The starting design is a 113-residue nanobody set against a nucleotide-binding universal stress protein (UspA family) from Selenomonas. All structures here are modelled, so every effect on binding is a prediction and not a measurement.

Target sequence: MKNLTRILVPVDSSAGADRAVTLAASLAQATGAVLDVLHVSYFDADTDDEQESWLPASIAGPVGRVGQEALERARKYVPASVTAVYHRRTGIPAEEILGFAAEKQAGLIVIGCRGLGVVEGFLLGSVSQEIVERATVSVVVAR

Starting nanobody: DVQLQASGGGSVQAGGSLRLSCVASQNVGRFVYSGWYRQVPGSQRERVALIFLDYTRVAGSVEGRFTISRDNAKNSIYLQMNNLKPEDSAVYYCRALYRRYYWGQGTQVTVSS

In silico complex, binder last:
Amino acid sequence: MKNLTRILVPVDSSAGADRAVTLAASLAQATGAVLDVLHVSYFDADTDDEQESWLPASIAGPVGRVGQEALERARKYVPASVTAVYHRRTGIPAEEILGFAAEKQAGLIVIGCRGLGVVEGFLLGSVSQEIVERATVSVVVAR
Amino acid sequence: DVQLQASGGGSVQAGGSLRLSCVASQNVGRFVYSGWYRQVPGSQRERVALIFLDYTRVAGSVEGRFTISRDNAKNSIYLQMNNLKPEDSAVYYCRALYRRYYWGQGTQVTVSS
């Protein structure tokens, strides 16, 4: 039986992410696993204002969030006793989260109940639903 | 790194159609953004079309005439150009975002009246 060595918690600046980090940190503390806290941005904040000008506000707002703020917010919920590593990636959230989990050999993914919202005329899809459907490791949905 | 190879340009008469292709060295389903730009000599490149996830948009000047699409099986992004006009004559470039931006080489479109 493999020991749980790494837990992955993807974050944005939502309350759902706060609950996911809180739960993931508790599990990391109980198991001794390293906690990987990952934020995936659709855009590079330094270079992407051109793309935002062509997107509707219902899309541009959610995808323009600053990743450093998401990681800083997550730190509030991680006790000093937990070994946590903070990561940023640029890409499609579900693709990068699943790829990161495979790359780091995470034993568990902890996600919030809801990620990005549904946008007008374009369903970005629930990142949580896609991860539950496609992950090859256990997934916990924090409520 | 991503390499993008644009092709499909050529000469057509006004009212004609062309389909531009942009073949990528990576799975195009992983691109956050794919787009087409064009440049007339002496001008800045202007965006003609984008695809962001499932959302697409074209410039107002080509609305109803141009369509952007992608085919993940062929690692390709397409620009279908219908009812072409002389003012559509330009060098067309594809662009993609995969962690950072990449440009393809240009393909010339010439529309004669």

Residues are numbered sequentially along each chain, without an antibody numbering scheme. The nanobody's CDR2 supplies much of the initial contact: its F52 sits among the target's Y42, F43, L55, I59 and V63, while its L50, R57 and A59 join framework residue R47 around the target's W54. CDR1 touches the target's Y42, Q51 and G91, and in CDR3, R99 forms a salt bridge with the target's E96. Each variant mutates the baseline, the best design so far, and is compared with it.

## Variant 1: R30Y and R57L

The nanobody's R30, in CDR1, only grazes the target's I92. Its R57, in CDR2, rests on the target's W54 and hydrogen-bonds to that residue's backbone. Should R30Y and R57L be adopted, the target is predicted to be held more weakly, so the baseline stays.

The variant has no reliable pose. Leucine cannot make arginine's side-chain hydrogen bond or offer a positive charge to the tryptophan ring, though R30Y may share the blame.

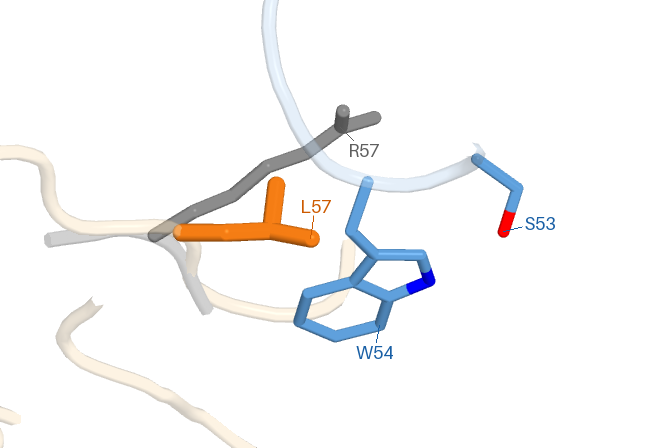
R57L beside the target's S53 and W54, with the variant laid onto the earlier pose, the old side chain gray, the new one orange and target residues blue. Dashes in these pictures mark polar contacts in a single prediction; only those that persist from model to model count as bonds in the text.

## Variant 2: D54S and Y101P

D54 in CDR2 has no lasting contact, whereas Y101 in CDR3 hydrogen-bonds to the target's D48 and Q51. Once D54S and Y101P are introduced, the modelled interaction persists about unaltered, and the baseline stays.

The serine brushes the target's F122, the proline makes no steady contact, and the nanobody's R47 loses its bond to the target's Q51. These polar contacts seem dispensable in this pose, unless D54S offsets their loss.

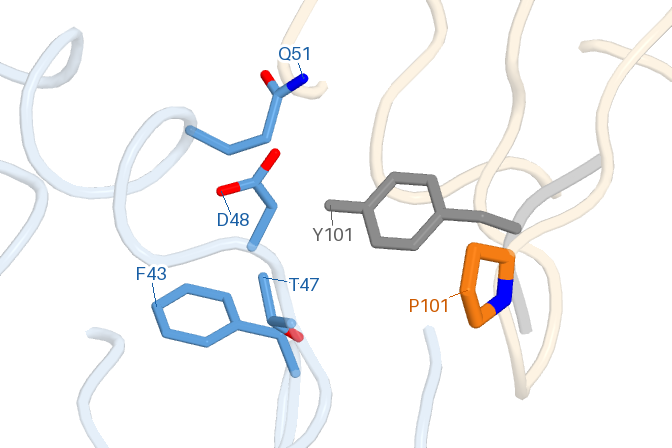
Y101P with the target's F43, T47, D48 and Q51.

## Variant 3: L53F and Y98S

L53 in CDR2 lies against the target's Y42, I92 and L124, while Y98 in CDR3 has no consistent partner. With L53F and Y98S applied, predicted binding is enhanced, and this becomes the baseline.

The phenylalanine meets the target's Y42 and F122, and the serine just reaches I92, which the nanobody's V32 now contacts too. The nanobody's R47 loses its bond to the target's Q51. An aromatic ring may suit these aromatic neighbors, or a smaller residue may let CDR3 settle closer; the pair cannot be separated.

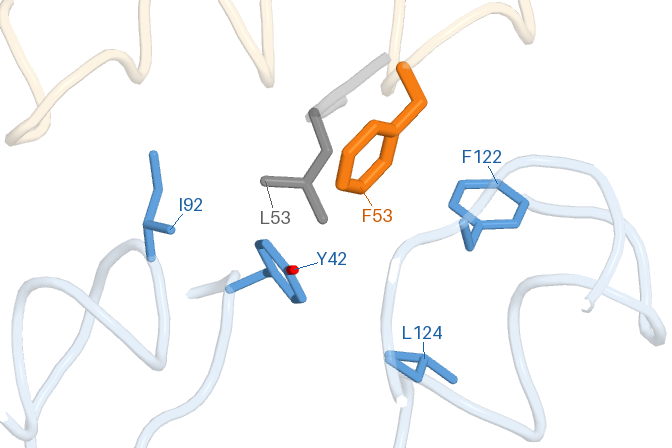
L53F with the target's Y42, I92, F122 and L124.

## Variant 4: L50I and Y101V

L50 in CDR2 leans on the target's W54. In this baseline, the nanobody's Y101 lies against the target's Y42 and T90 and hydrogen-bonds to the Y42 backbone. Should L50I and Y101V be adopted, a weaker hold is expected, so neither is kept.

Isoleucine still reaches W54, but valine only skims the target's D44, and the nanobody's L97 leaves the target's I92. The tyrosine may matter more in its new setting, although isoleucine's different branching could also cost something.

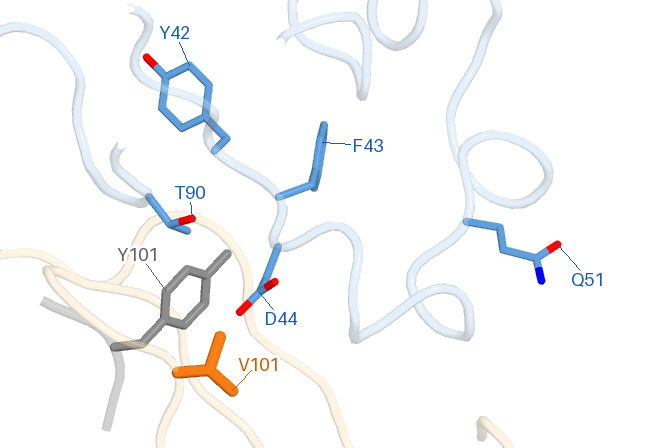
Y101V with the target's Y42, F43, D44, Q51 and T90.

## Variant 5: S98D and Y101F

Both mutations are in CDR3, where S98 lightly touches the target's I92 and Y101 bonds to the target's Y42 backbone. Once S98D and Y101F are introduced, the predicted interaction weakens sharply, and the baseline stands.

No dependable pose emerges. Phenylalanine lacks the hydroxyl for that bond, and aspartate brings negative charge toward a region containing the target's E95 and E96. Either could be responsible.

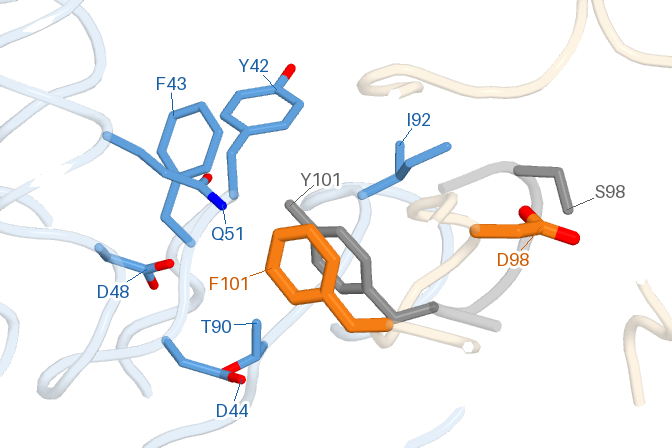
Y101F and S98D, laid onto the earlier pose, with the target's Y42, D48, Q51, T90 and I92.

## Variant 6: R30A and L50Y

The nanobody's R30 now grazes the target's L123, and its L50 rests on the target's W54. With R30A and L50Y applied, binding is predicted to be reduced, and both are dropped.

Alanine makes no steady contact. Tyrosine touches and hydrogen-bonds to W54, and the nanobody's Y37 and R47 reach the target's D48. However, R47 leaves W54, and the nanobody's R57 loses its bonds to the backbone of the target's S53 and W54. The larger ring may displace its neighbors.

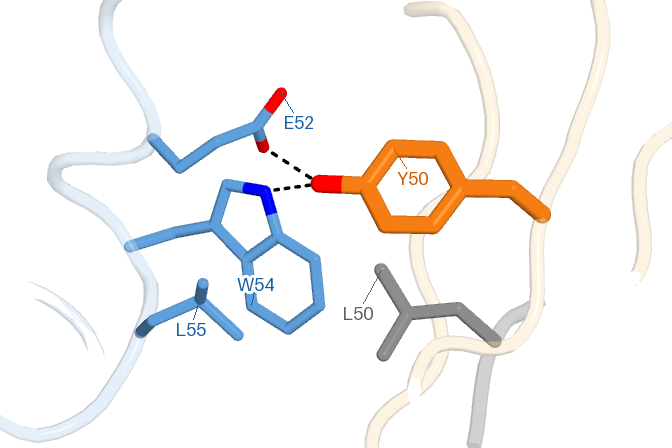
L50Y with the target's E52, W54 and L55.

## Variant 7: L50V

This single mutation shortens the CDR2 leucine lying against the target's W54. Should L50V be adopted, the target is expected to be held more weakly, so leucine stays.

The model cannot place this variant with confidence. Valine is also hydrophobic, which suggests that leucine's reach and shape matter, consistent with the isoleucine and tyrosine variants.

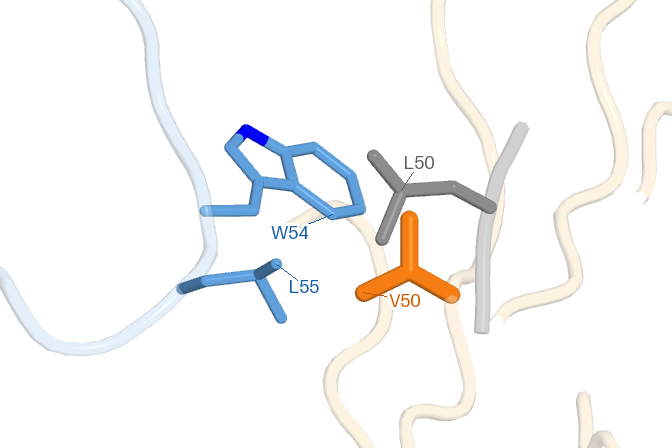
L50V with the target's W54 and L55.

## Variant 8: F52Y and A59G

In CDR2, F52 nestles among the target's Y42, F43, L55, I59 and V63, and A59 touches the target's W54. Once F52Y and A59G are introduced, the computed interaction weakens greatly, and neither is retained.

There is no trustworthy pose. A hydroxyl may be costly to bury in such a nonpolar pocket, while glycine removes a methyl contact and loosens the backbone.

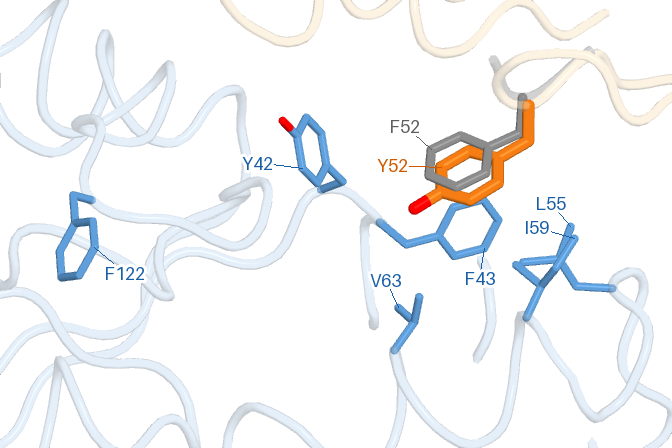
F52Y with the target's Y42, F43, L55, I59, V63 and F122.

## Variant 9: F52Y and Y55I

The same mutation of the pocket-filling F52 is paired with one at Y55, which covers the target's L55, P56 and I59 from CDR2. With F52Y and Y55I applied, predicted binding is greatly reduced, leaving the baseline in place.

Again the pose is uncertain. Two large losses sharing F52Y cast suspicion on the hydroxyl, but it is never tested alone, and isoleucine also gives up a broad, flat contact surface.

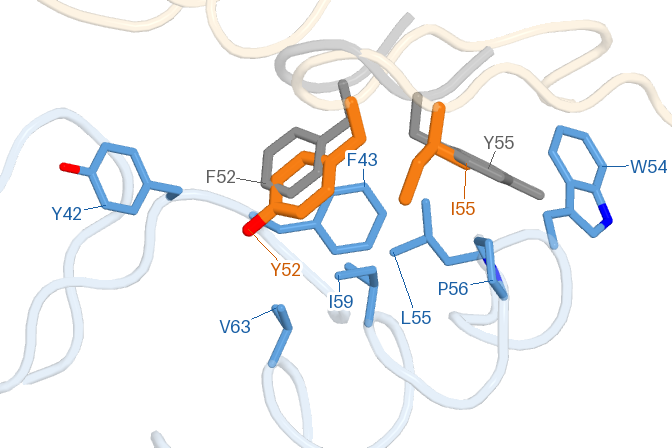
F52Y and Y55I with the target's Y42, F43, L55, P56, I59 and V63.

## Variant 10: Y33G and A59L

Y33 in CDR1 lies against the target's F43 in this baseline, and A59 in CDR2 touches the target's W54. Should Y33G and A59L be adopted, the modelled hold will be weaker, so both are set aside.

Leucine keeps the W54 contact, but glycine has no steady partner. The nanobody's L97 leaves the target's G91 and I92, and its Y101 loses the bond to the target's Y42. Emptying position 33 may unsettle CDR3, though the bulkier leucine could contribute.

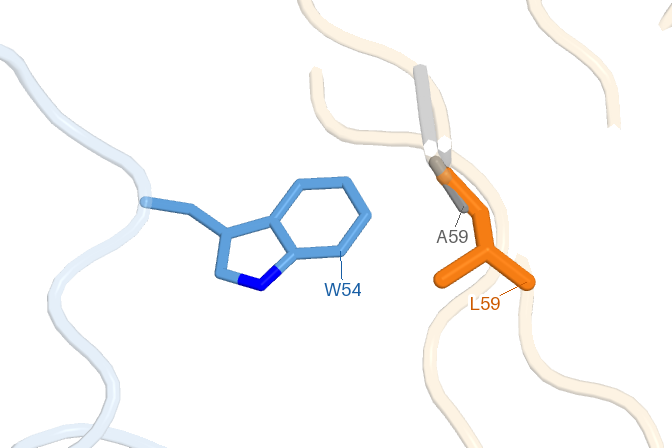
A59L beside the target's W54, with the old binder laid onto the new pose.

## Variant 11: Y33Q

Here the CDR1 ring that contacts the target's F43 becomes a flexible amide. Once Y33Q is introduced, the predicted interaction weakens, and the baseline remains.

Glutamine only brushes the target's Q51 and L55, and the pose shifts. The nanobody's R99 gains a salt bridge with the target's E96, but its F52 loses the target's F43 and V63. Glutamine seems to surrender the ring's packing without securing a hydrogen bond in return.

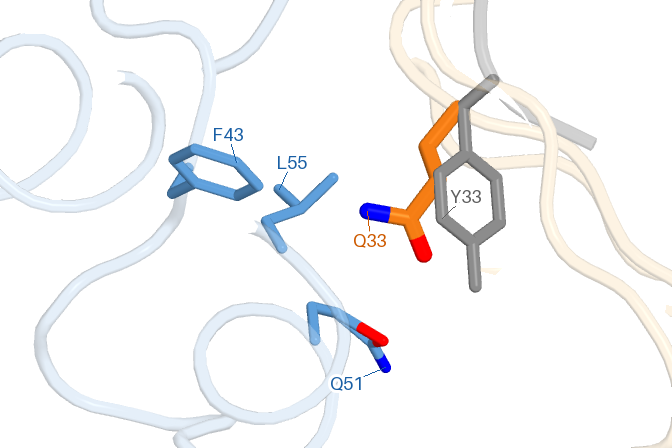
Y33Q with the target's F43, Q51 and L55.

## Variant 12: L50W and Y101F

The nanobody's L50 sits against the target's W54, and its Y101 contacts the target's Y42 and T90. With L50W and Y101F applied, binding is expected to be much reduced, and neither is carried forward.

No convincing pose is found. Tryptophan may be too bulky for leucine's place, and the hydroxyl at 101 is again missing. Both Y101F variants fare very poorly, but each carries another plausible cause.

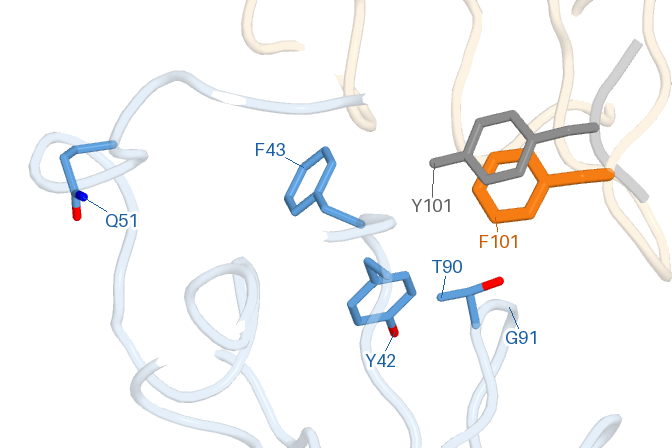
Y101F with the target's Y42, F43, Q51, T90 and G91.

## Variant 13: R57K and R100G

R57 in CDR2 rests on the target's W54 and bonds to the backbone of S53 and W54. R100 in CDR3 has no stable contact. Should R57K and R100G be adopted, the target is predicted to be held more tightly, making this the new baseline.

Lysine keeps the W54 contact and the positive charge, though not the hydrogen bonds. The nanobody's G100 and S98 now form backbone-to-backbone bonds with the target's T90 and I92, respectively, and its L97 gains the target's Y42 and T90. Glycine's flexibility plausibly lets CDR3 pair with this strand edge, although neither mutation is tested alone.

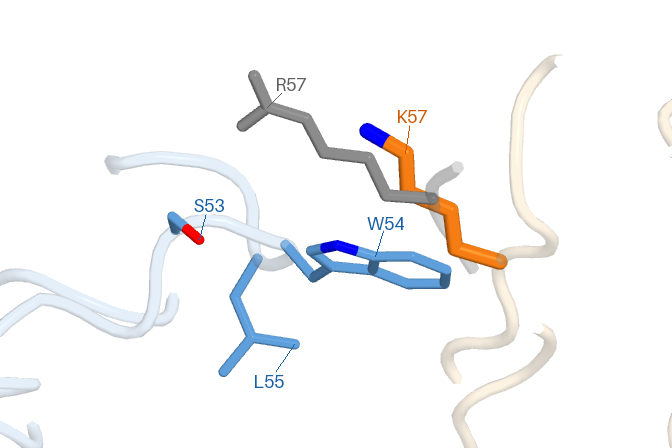
R57K with the target's S53, W54 and L55.

## Variant 14: Y33I and L97F

Y33 in CDR1 contacts the target's F43, while L97 in CDR3 fits against the target's Y42, T90, G91 and I92. Once Y33I and L97F are introduced, the modelled interaction weakens severely, so the baseline holds.

Isoleucine just reaches the target's L55, and phenylalanine lies against the target's F43 and T90. The nanobody's R30 gains a salt bridge with the target's E95, but its S98 loses the backbone bond and its R99 stops packing against the target's E95 and G99. The larger ring may pry CDR3 away, with Y33I possibly adding to the loss.

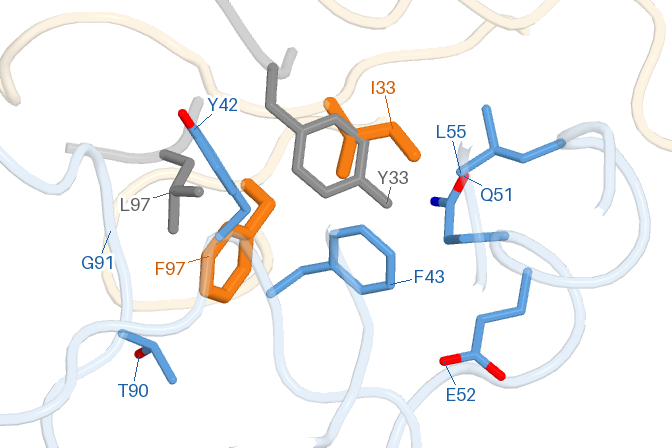
L97F and Y33I with the target's Y42, F43, Q51, L55, T90 and G91.

## Variant 15: L97T and R99Q

In CDR3, L97 covers the target's Y42 and T90 through I92, and R99 lies along a target helix, forming salt bridges with E96 and E103. With L97T and R99Q applied, predicted binding is far lower, and both are discarded.

Threonine has no lasting contact, glutamine retains only the target's E96, and both CDR3 backbone bonds to T90 and I92 disappear. Losing a hydrophobic anchor and a complementary charge together probably releases the loop.

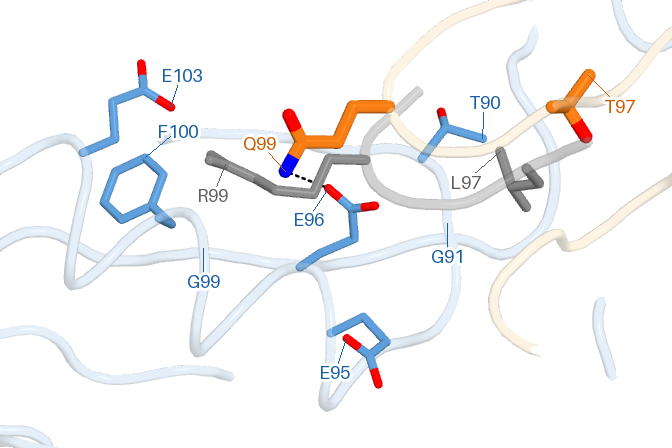
R99Q and L97T with the target's T90, G91, E95, E96, G99 and E103.

## Variant 16: Y33N

The CDR1 tyrosine against the target's F43 becomes a short amide. Should Y33N be adopted, the target is expected to be held much more tightly, and this becomes the baseline.

Asparagine hydrogen-bonds to the target's Q51 and Y42 backbone. The nanobody's R47 also gains a salt bridge with the target's E50 and a bond to Q51, while its V32 leaves the target's I92. Glycine and isoleucine cannot form such side-chain bonds, and glutamine, one carbon longer, did not form them on an earlier baseline. Precise placement of the amide probably explains the gain.

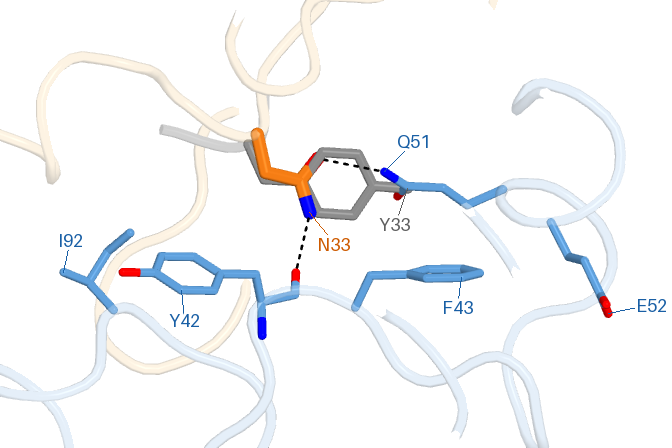
Y33N with the target's Y42, F43, Q51, E52 and I92.

## Variant 17: Y55W

Y55 in CDR2 spans the target's L55, P56 and I59. Once Y55W is introduced, the computed interaction weakens, so tyrosine stays.

Tryptophan keeps L55 and P56 and bonds to the target's W54 backbone, but misses I59. The nanobody's Y101 loses a bond to the target's Q51, although its R99 escapes a like-charge encounter with the target's R89. Tyrosine may fit this patch better, but the mixed contact changes do not settle the cause.

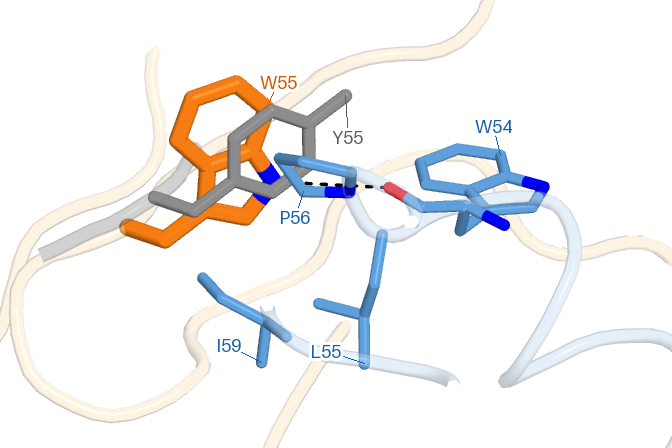
Y55W with the target's W54, L55, P56 and I59.

## What the predictions favor

The best design is variant 16, which carries Y33N, L53F, R57K, Y98S and R100G. It has a confidently modelled interface and is predicted to bind far better than the start.

Final nanobody: DVQLQASGGGSVQAGGSLRLSCVASQNVGRFVNSGWYRQVPGSQRERVALIFFDYTKVAGSVEGRFTISRDNAKNSIYLQMNNLKPEDSAVYYCRALSRGYYWGQGTQVTVSS

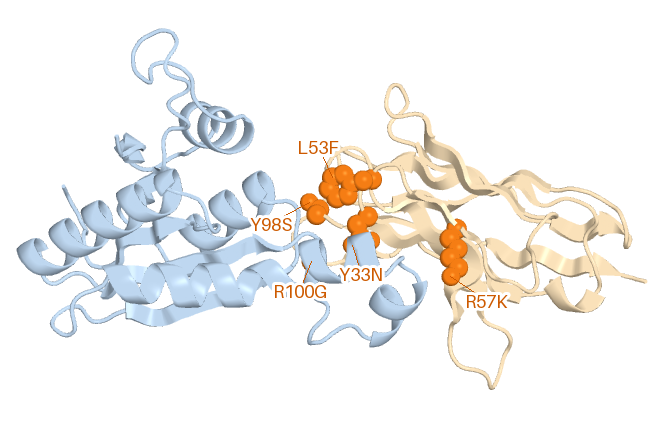
The whole final complex, with the target pale blue, the nanobody pale orange and the side chains that differ from the start as orange spheres.

On the target's hydrophobic face, the predictions favor a close-fitting CDR2: F52 in the pocket, F53 against the target's Y42, Y55 over the target's L55, P56 and I59, and L50, K57 and A59 around the target's W54. The polar site beside it favors a short amide at nanobody position 33, bonding to the target's Q51 and Y42 backbone, with the nanobody's R47, R95 and Y101 also bonding to Q51.

In CDR3, they favor leucine at 97, small residues at 98 and 100 whose backbones pair with the target's I92 and T90, and arginine at 99 facing the target's E96 and E103.

They disfavor resizing the nanobody's L50, enlarging its Y55, or putting glutamine at 33. Less certainly, since these mutations came in pairs, they argue against a hydroxyl at 52, an acid at 98, replacing L97, and removing either the charge at 99 or the hydroxyl at 101 once CDR3 lies against the target's T90.